# A minibinder for a bacterial DUF2914 domain

A tryptophan sat at one end of our site on the target, a bacterial DUF2914 domain-containing protein. Beyond it ran an open strand edge, a patch of aliphatic side chains and a cluster of lysines. A 69-residue minibinder met this surface mainly through its second helix and second strand.

Here was the target: MSGAQDESQSGQAAGEQLFQVARLVIAGSIDNLEPVGIVDAFAASTEKVYCFLEANQIREDTTASFVWYHGETKMAAVDLPLRQGARWRTYSSKKLGGKTGDWRVEIQDAEGNVLEVVGFTVE

And here was the starting binder: GIVFRARMRDRAYARRKEREYGRRLRAARSEEEYQRIFQEALEELQEHAEEAEEREGGVPVFVFELTDQ

Modelled complex:
């Protein structure tokens, strides 16, 4: 059994998925539409953090939902547009309000499917 | 052209910002300049709504749209 890892990129298209997540990160800031200080942990004194998304292969104009959670509590939901094309960069930010513990952001498509999740901690 | 819309609880604020940012977005000379102005708008509107929802105890929900005419 050799070469069993060769999975073709020509696999079946996901008929319902309008975009692909190329990059999804948490950062301390955004500069010229790029994340700066990409980390997964922040001090409790941190005022605001950023969730950066690069979407690829956007098949038509659509939206990405950034759903912010602290633990299991939904803290915010932000619908941001993605324009049809090869690539679109966008981001959402959130004031932490001194809330320590586990946070995450879910990226959902316009139909509510969770495409990807990125987490961070506040201590 | 591109039309920026924002849906949030504070409708008067949103309409004012749609007009202010709409003018800047229409004057943008490149896609990069357009994206910068758009992200500036999103940050400002999100912060405004977030502060209001914290006072009232709700979960902030924002819908931002771009419409190409």
């Amino acid at each position: 059994m050799s070469g069993a890892q060769d999975e073709s990129q020509s696999g079946q298209a996901a008929g319902e998925q309008l975009f692909q997540v190329a990059r999804l990160v948490i950062a301390g800031s955004i500069d010229n539409l790029e994340p700066v200080g990409i980390v997964d942990a922040f001090a409790a004194s941190t005022e605001k953090v950023y969730c950066f998304l690069e979407a690829n292969q956007i098949r038509e104009d659509t939206t990405a939902s950034f759903v912010w959670y602290h633990g299991e509590t939904k803290m915010a939901a932000v619908d941001l547009p993605l324009r049809q094309g090869a690539r679109w960069r966008t981001y959402s930010s959130k004031k932490l309000g001194g809330k320590t513990g586990d946070w995450r952001v879910e990226i959902q498509d316009a139909e509510g499917n969770v495409l990807e999740v990125v987490g961070f901690t506040v201590e | 052209g591109i039309v920026f819309r924002a849906r949030m609880r504070d409708r008067a604020y949103a309409r004012r910002k749609e007009r202010e940012y709409g003018r800047r977005l229409r004057a943008a000379r490149s896609e990069e300049e357009y994206q910068r102005i758009f992200q500036e708008a999103l940050e400002e509107l999100q912060e405004h709504a977030e502060e209001a929802e914290e006072r009232e105890g709700g979960v902030p929900v924002f819908v931002f749209e771009l419409t190409d005419q």

Structures and binding changes alike came from a model's assessment of each variant's interface, not from measurement. Each trial was built on, and compared with, the best design so far, which I'll call the reference.

## The helix and its neighboring strand

Trial 1 made Glu43→Ala in the binder's helix, removing a side chain that lay against target Tyr91 and hydrogen-bonded to it. Predicted affinity was essentially unchanged, and the reference stayed. Alanine only grazed Tyr91, so that bond was probably dispensable.

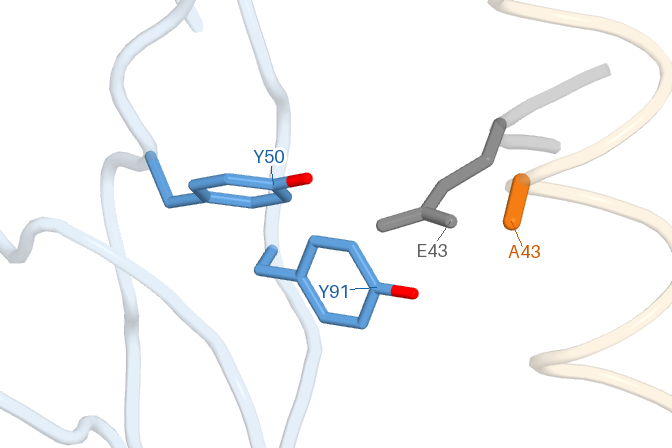
Glu43→Ala is shown beside target Tyr50 and Tyr91, with the old side chain gray, the new one orange and target residues blue. Throughout, dashed lines are the polar contacts of just the one model drawn; the text follows the consensus of the predictions, so the two can differ.

Trial 2 combined Tyr34→Leu + Glu50→Asp in the helix. Tyr34 had brushed target Arg83 and Trp88, while Glu50 had a salt bridge to target Lys94 and a hydrogen bond to the Lys95 backbone. Predicted affinity increased, and both substitutions entered the reference. Leu34 made no lasting contact, and Asp50 simply rested against Lys95. However, binder Gln46 gained a hydrogen bond to the backbone of target Ser93, and binder Glu53 formed a salt bridge with Lys94. The benefit may have come through these neighbors, though neither substitution was tested alone.

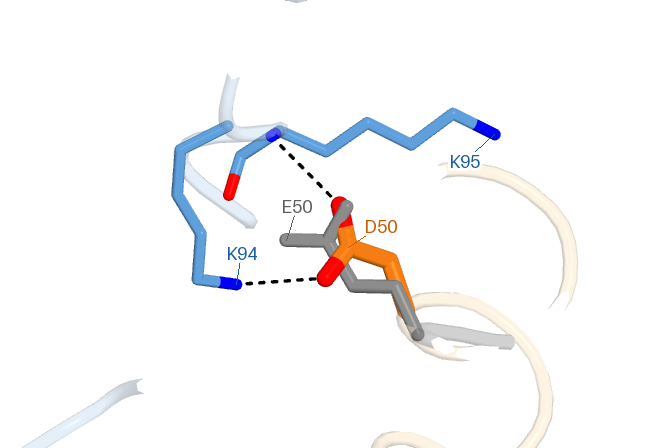
Glu50→Asp is shown with target Lys94 and Lys95.

Trial 3 made Glu47→Gln + Phe62→His. The helix's Glu47 had paired with target Lys48 and Lys95, close to the target's own Glu47. The strand's Phe62 had leaned on target Val78, with backbone hydrogen bonds to Ala77 and Asp79. Predicted affinity held steady, and neither substitution was kept. His62 preserved those contacts, while Gln47 scarcely reached Lys48, perhaps giving up attraction and repulsion in similar measure.

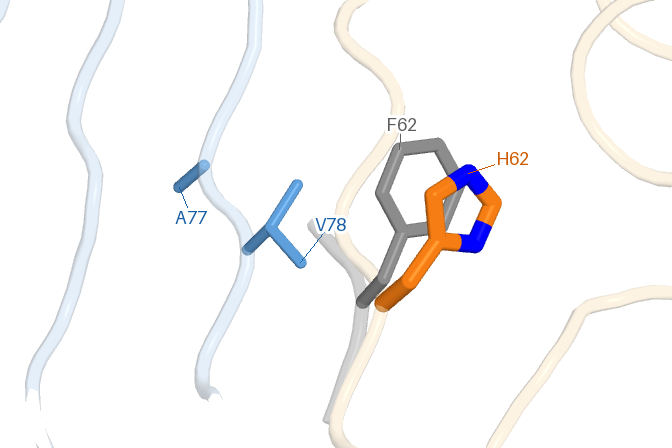
Phe62→His appears beside target Ala77 and Val78.

## Around the target's tryptophan

In trial 4, Gln35→Arg + Gln39→Arg replaced two helix glutamines. Gln35 had touched target Leu33 and Trp88 and hydrogen-bonded to the Arg89 backbone. Gln39 had touched Leu33 and Tyr91 and bonded to Thr90. Predicted affinity was far lower, and the pair was dropped. The binder could not be placed reliably, leaving no new contacts to interpret. Two long, positive side chains may have been poorly tolerated near the target's arginines.

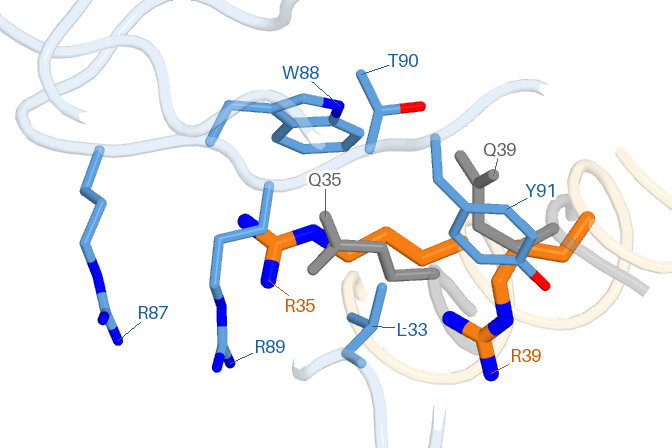
Gln35→Arg + Gln39→Arg is shown with target Leu33 and the stretch from Arg87 to Tyr91.

Trial 5 changed only the glutamine beside target Trp88, with Gln35→Trp. This was expected to reduce affinity, so glutamine stayed. The new ring lay against target Leu33, Trp88, Arg89 and Thr90, but the backbone hydrogen bond was gone. Broader contact apparently could not replace a slim, polar fit.

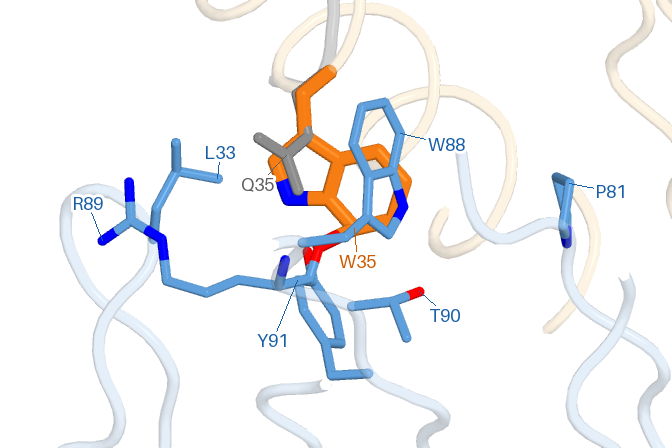
Gln35→Trp appears among target residues including Leu33, Trp88, Arg89 and Thr90.

## The aliphatic patch

Trial 6 made Phe64→Trp in the binder's strand, where phenylalanine had covered target Val78 and Leu80 and shared a backbone hydrogen bond with Asp79. Predicted affinity decreased sharply, and the reference stood. Tryptophan traded all of that for contact with target Pro81, and binder Gln46 lost its bond to Ser93. The larger ring probably could not fit without disturbing the strand pairing.

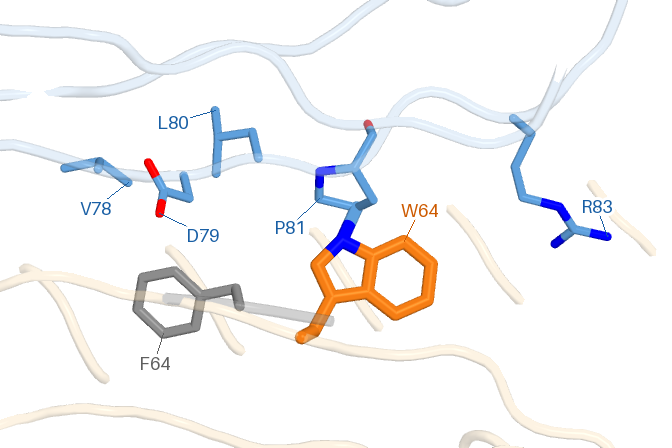
Phe64→Trp is shown with target Val78, Asp79, Leu80, Pro81 and Arg83.

Trial 7 returned to the helix with Leu42→Phe + Glu47→Asn. Leu42 had rested on target Leu80, and Glu47 had its salt bridges to Lys48 and Lys95. Predicted affinity was lower, and both substitutions were discarded. Phe42 reached target Val78, Leu80 and Ser92, while Asn47 only skimmed Lys48. Crowding by the ring or the loss of charge pairing could have been responsible.

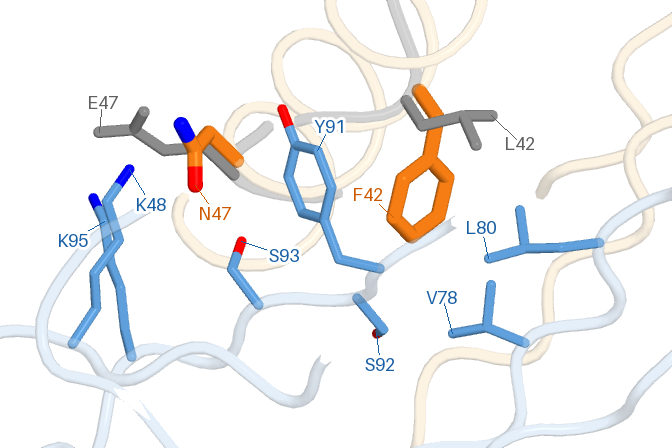
Leu42→Phe + Glu47→Asn appears with target residues including Lys48, Val78, Leu80, Ser92 and Lys95.

## The strand edge, the loop and the start of the helix

Trial 8 paired Glu32→Asp + Phe62→Lys. The helix's Glu32 had no stable target contact, whereas Phe62 lay on target Val78. Predicted affinity stayed about level, leaving the reference in place. Asp32 remained off the interface, and Lys62 kept both the backbone pairing and the Val78 contact. Lysine's hydrocarbon stem presumably stood in for the ring.

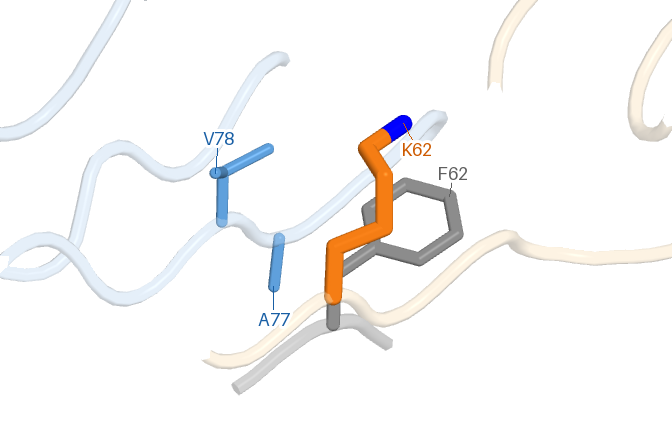
Phe62→Lys is shown beside target Ala77 and Val78.

Trial 9, Val61→Met, lengthened a binder strand residue that had only grazed target Ala77. There was no appreciable change in predicted affinity, and valine stayed. Methionine did settle against Ala77, but that contact seemed too peripheral to matter.

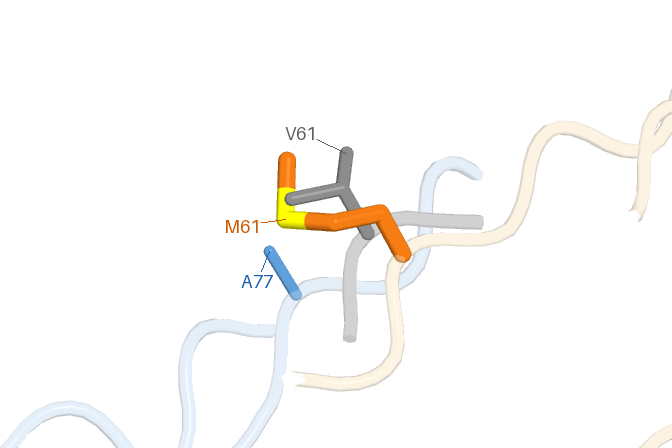
Val61→Met appears next to target Ala77.

Trial 10 introduced Gln35→Tyr + Val59→Tyr. Gln35 had its hydrogen bond to the backbone of target Arg89, and Val59, in the binder's loop, had touched target Lys74. Predicted affinity decreased, so neither was retained. Tyr35 contacted Leu33 and Trp88 without that bond, and Tyr59 spread across Lys74, Met75 and Ala76. The missing bond echoed trial 5, although the loop substitution may also have contributed.

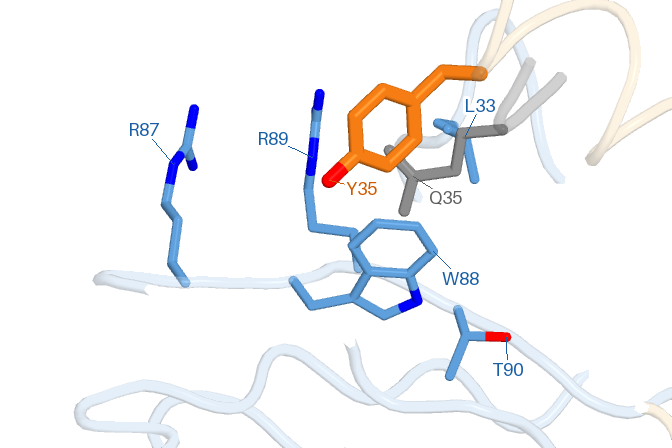
Gln35→Tyr is shown with target Leu33, Arg87, Trp88, Arg89 and Thr90.

In trial 11, Glu32→Asp + Val61→Ser altered one binder residue with no regular partner and another that brushed target Ala77. Predicted affinity was much the same, and the reference was kept. Asp32 again found no partner, and Ser61 hardly met Ala77, suggesting that neither side chain carried much of the interface.

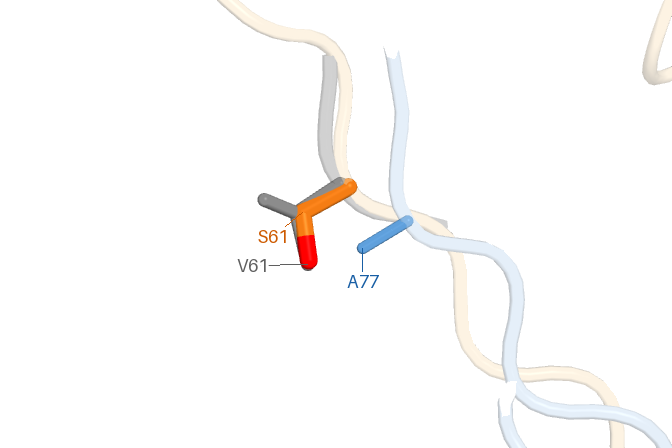
Val61→Ser appears beside target Ala77.

Trial 12 made Phe62→Leu, at the strand position over target Val78. Predicted affinity was much higher, and leucine joined the reference. It retained the Val78 contact and the backbone bonds to Ala77 and Asp79. Elsewhere, binder Asp50 gained contact with target Lys94, while binder Glu47 lost its salt bridge to Lys95. These contacts did not explain so large an effect. Since the histidine and lysine variants had only matched phenylalanine, leucine's compact, branched, nonpolar shape may have seated the strand especially well.

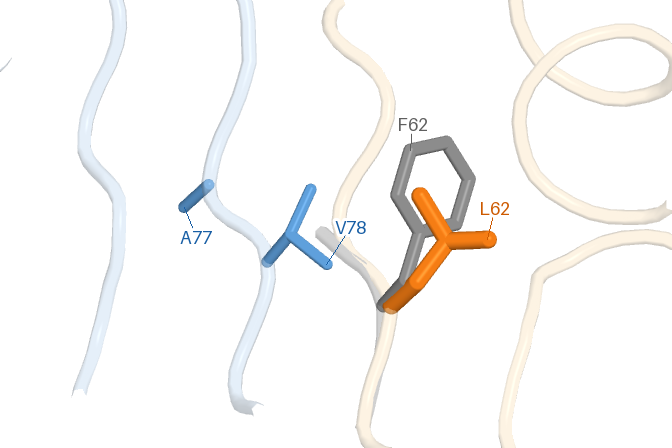
Phe62→Leu is shown with target Ala77 and Val78.

Trial 13 put Val59→Asp into the loop, where valine now rested on target Met75. The substitution was expected to reduce affinity greatly and was not kept. Aspartate still touched Met75, so the contacts alone offered no explanation. Holding a carboxylate against a nonpolar side chain may have cost it favorable interactions with water.

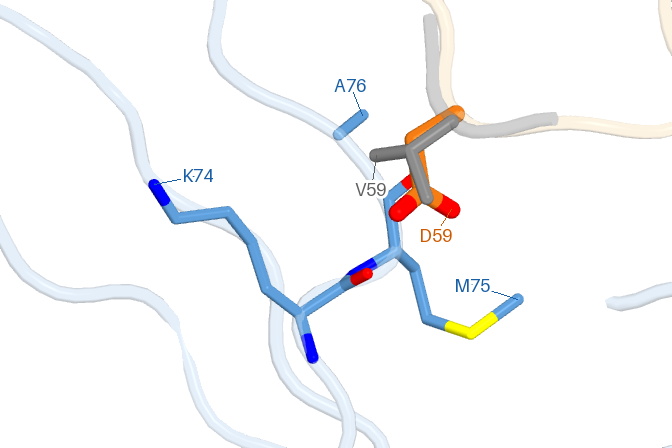
Val59→Asp appears with target Lys74, Met75 and Ala76.

## The serines and the lysine cluster

Trial 14 made Gln46→Ser + Glu54→Leu in the helix. Gln46 had lain against target Val78 and hydrogen-bonded to Ser92 and the Ser93 backbone, while Glu54 had paired with Lys95. Predicted affinity decreased steeply, and the reference stayed. Neither new residue held a target contact, the binder shifted, and its Asp50 lost its bonds to Lys94 and Lys95. Serine was probably too short to replace glutamine, though its effect could not be separated from leucine's.

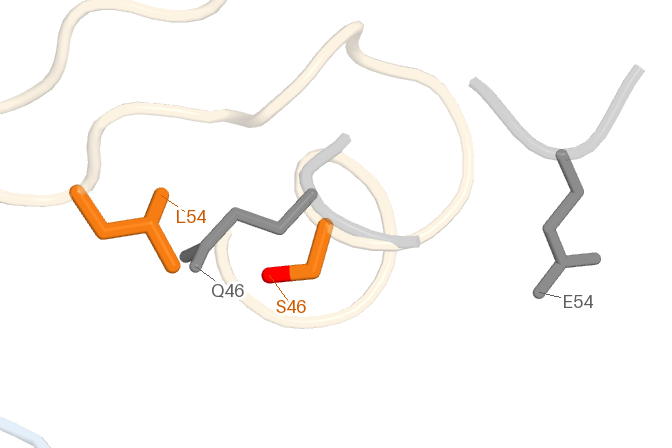
Gln46→Ser + Glu54→Leu is shown with the old binder laid onto the new pose and no target residue near enough to draw.

Trial 15 combined Glu47→Asp + Glu53→Gln in the same helix. Binder Glu47 had a salt bridge to target Lys48 but sat near target Glu47, and Glu53 now only brushed Lys94. The pair was expected to enhance affinity and was carried forward. Asp47 kept the salt bridge and touched Lys95, without the close approach of like charges. Gln53 hydrogen-bonded to Lys94 and the backbone of target Met75. Nearby, binder Glu54 exchanged its Lys95 salt bridge for contact with target Gly97. Reduced repulsion, the new hydrogen bonds or both could have helped.

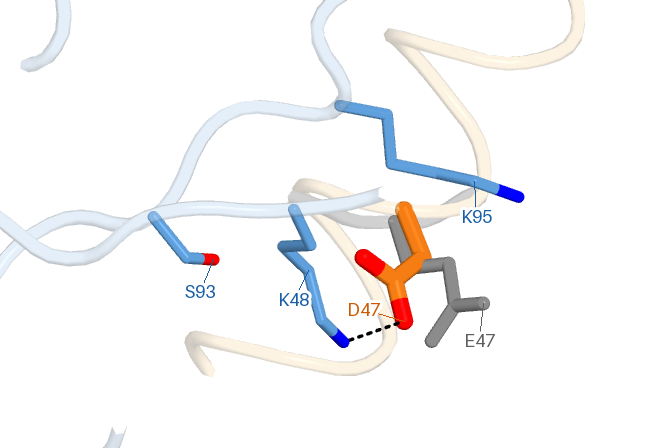
Glu47→Asp appears with target Lys48, Ser93 and Lys95.

Trial 16, Glu51→Asp, shortened a helix residue that lay against target Lys95 and formed a salt bridge with it. Predicted affinity hardly moved, and glutamate remained. Aspartate lost the packing but kept the bridge, so side-chain length seemed unimportant here.

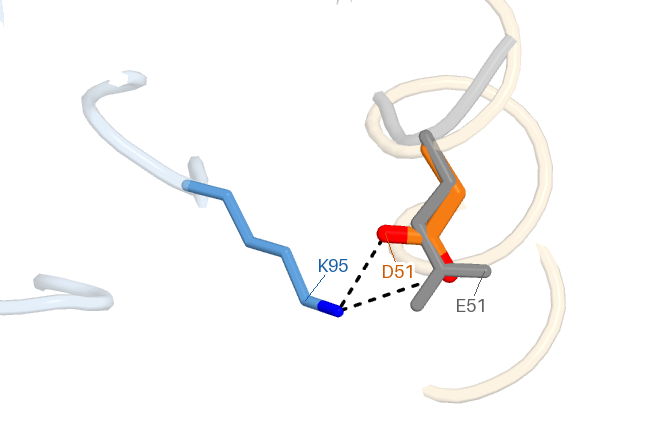
Glu51→Asp is shown beside target Lys95.

## The whole interface

The best design came from trial 15 and carried Tyr34→Leu + Glu47→Asp + Glu50→Asp + Glu53→Gln + Phe62→Leu. Its interface was confidently modelled, and its predicted affinity was far higher than the starting binder's.

Its sequence was: GIVFRARMRDRAYARRKEREYGRRLRAARSEEELQRIFQEALEELQDHADEAQEREGGVPVLVFELTDQ

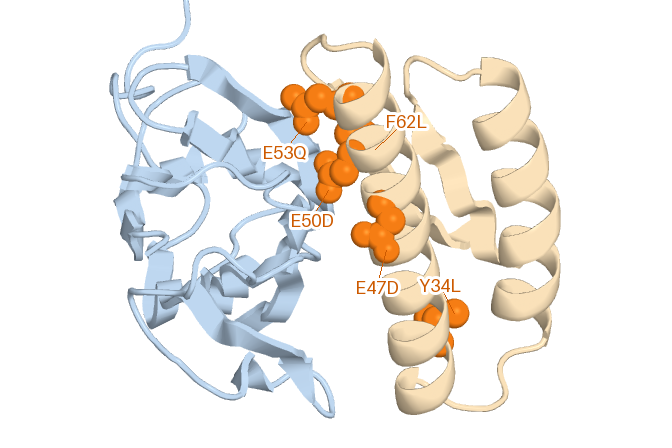
The final complex is shown with the target pale blue, the binder pale orange and the side chains that differ from the start as orange spheres.

So what did this target want? The predictions favored a binder strand paired with the backbone of target Ala77 and Asp79, with moderately sized nonpolar side chains over Val78 and Leu80: leucine at binder positions 42 and 62, and phenylalanine at 64. Leu62 gave the clearest gain from a single substitution.

Along the helix, they favored glutamines at 35, 39 and 46, long enough to pack and able to hydrogen-bond. Facing the target's lysines, the preferred combination had aspartates at binder positions 47 and 50 and glutamine at 53. Binder positions 32, 43, 51 and 61 tolerated the substitutions tried.

The predictions argued against tryptophan at binder position 35 or 64, and against aspartate in place of the nonpolar Val59. With less certainty about the individual residues, they also disfavored designs with arginines at 35 and 39, a ring at 42 or a short side chain at 46.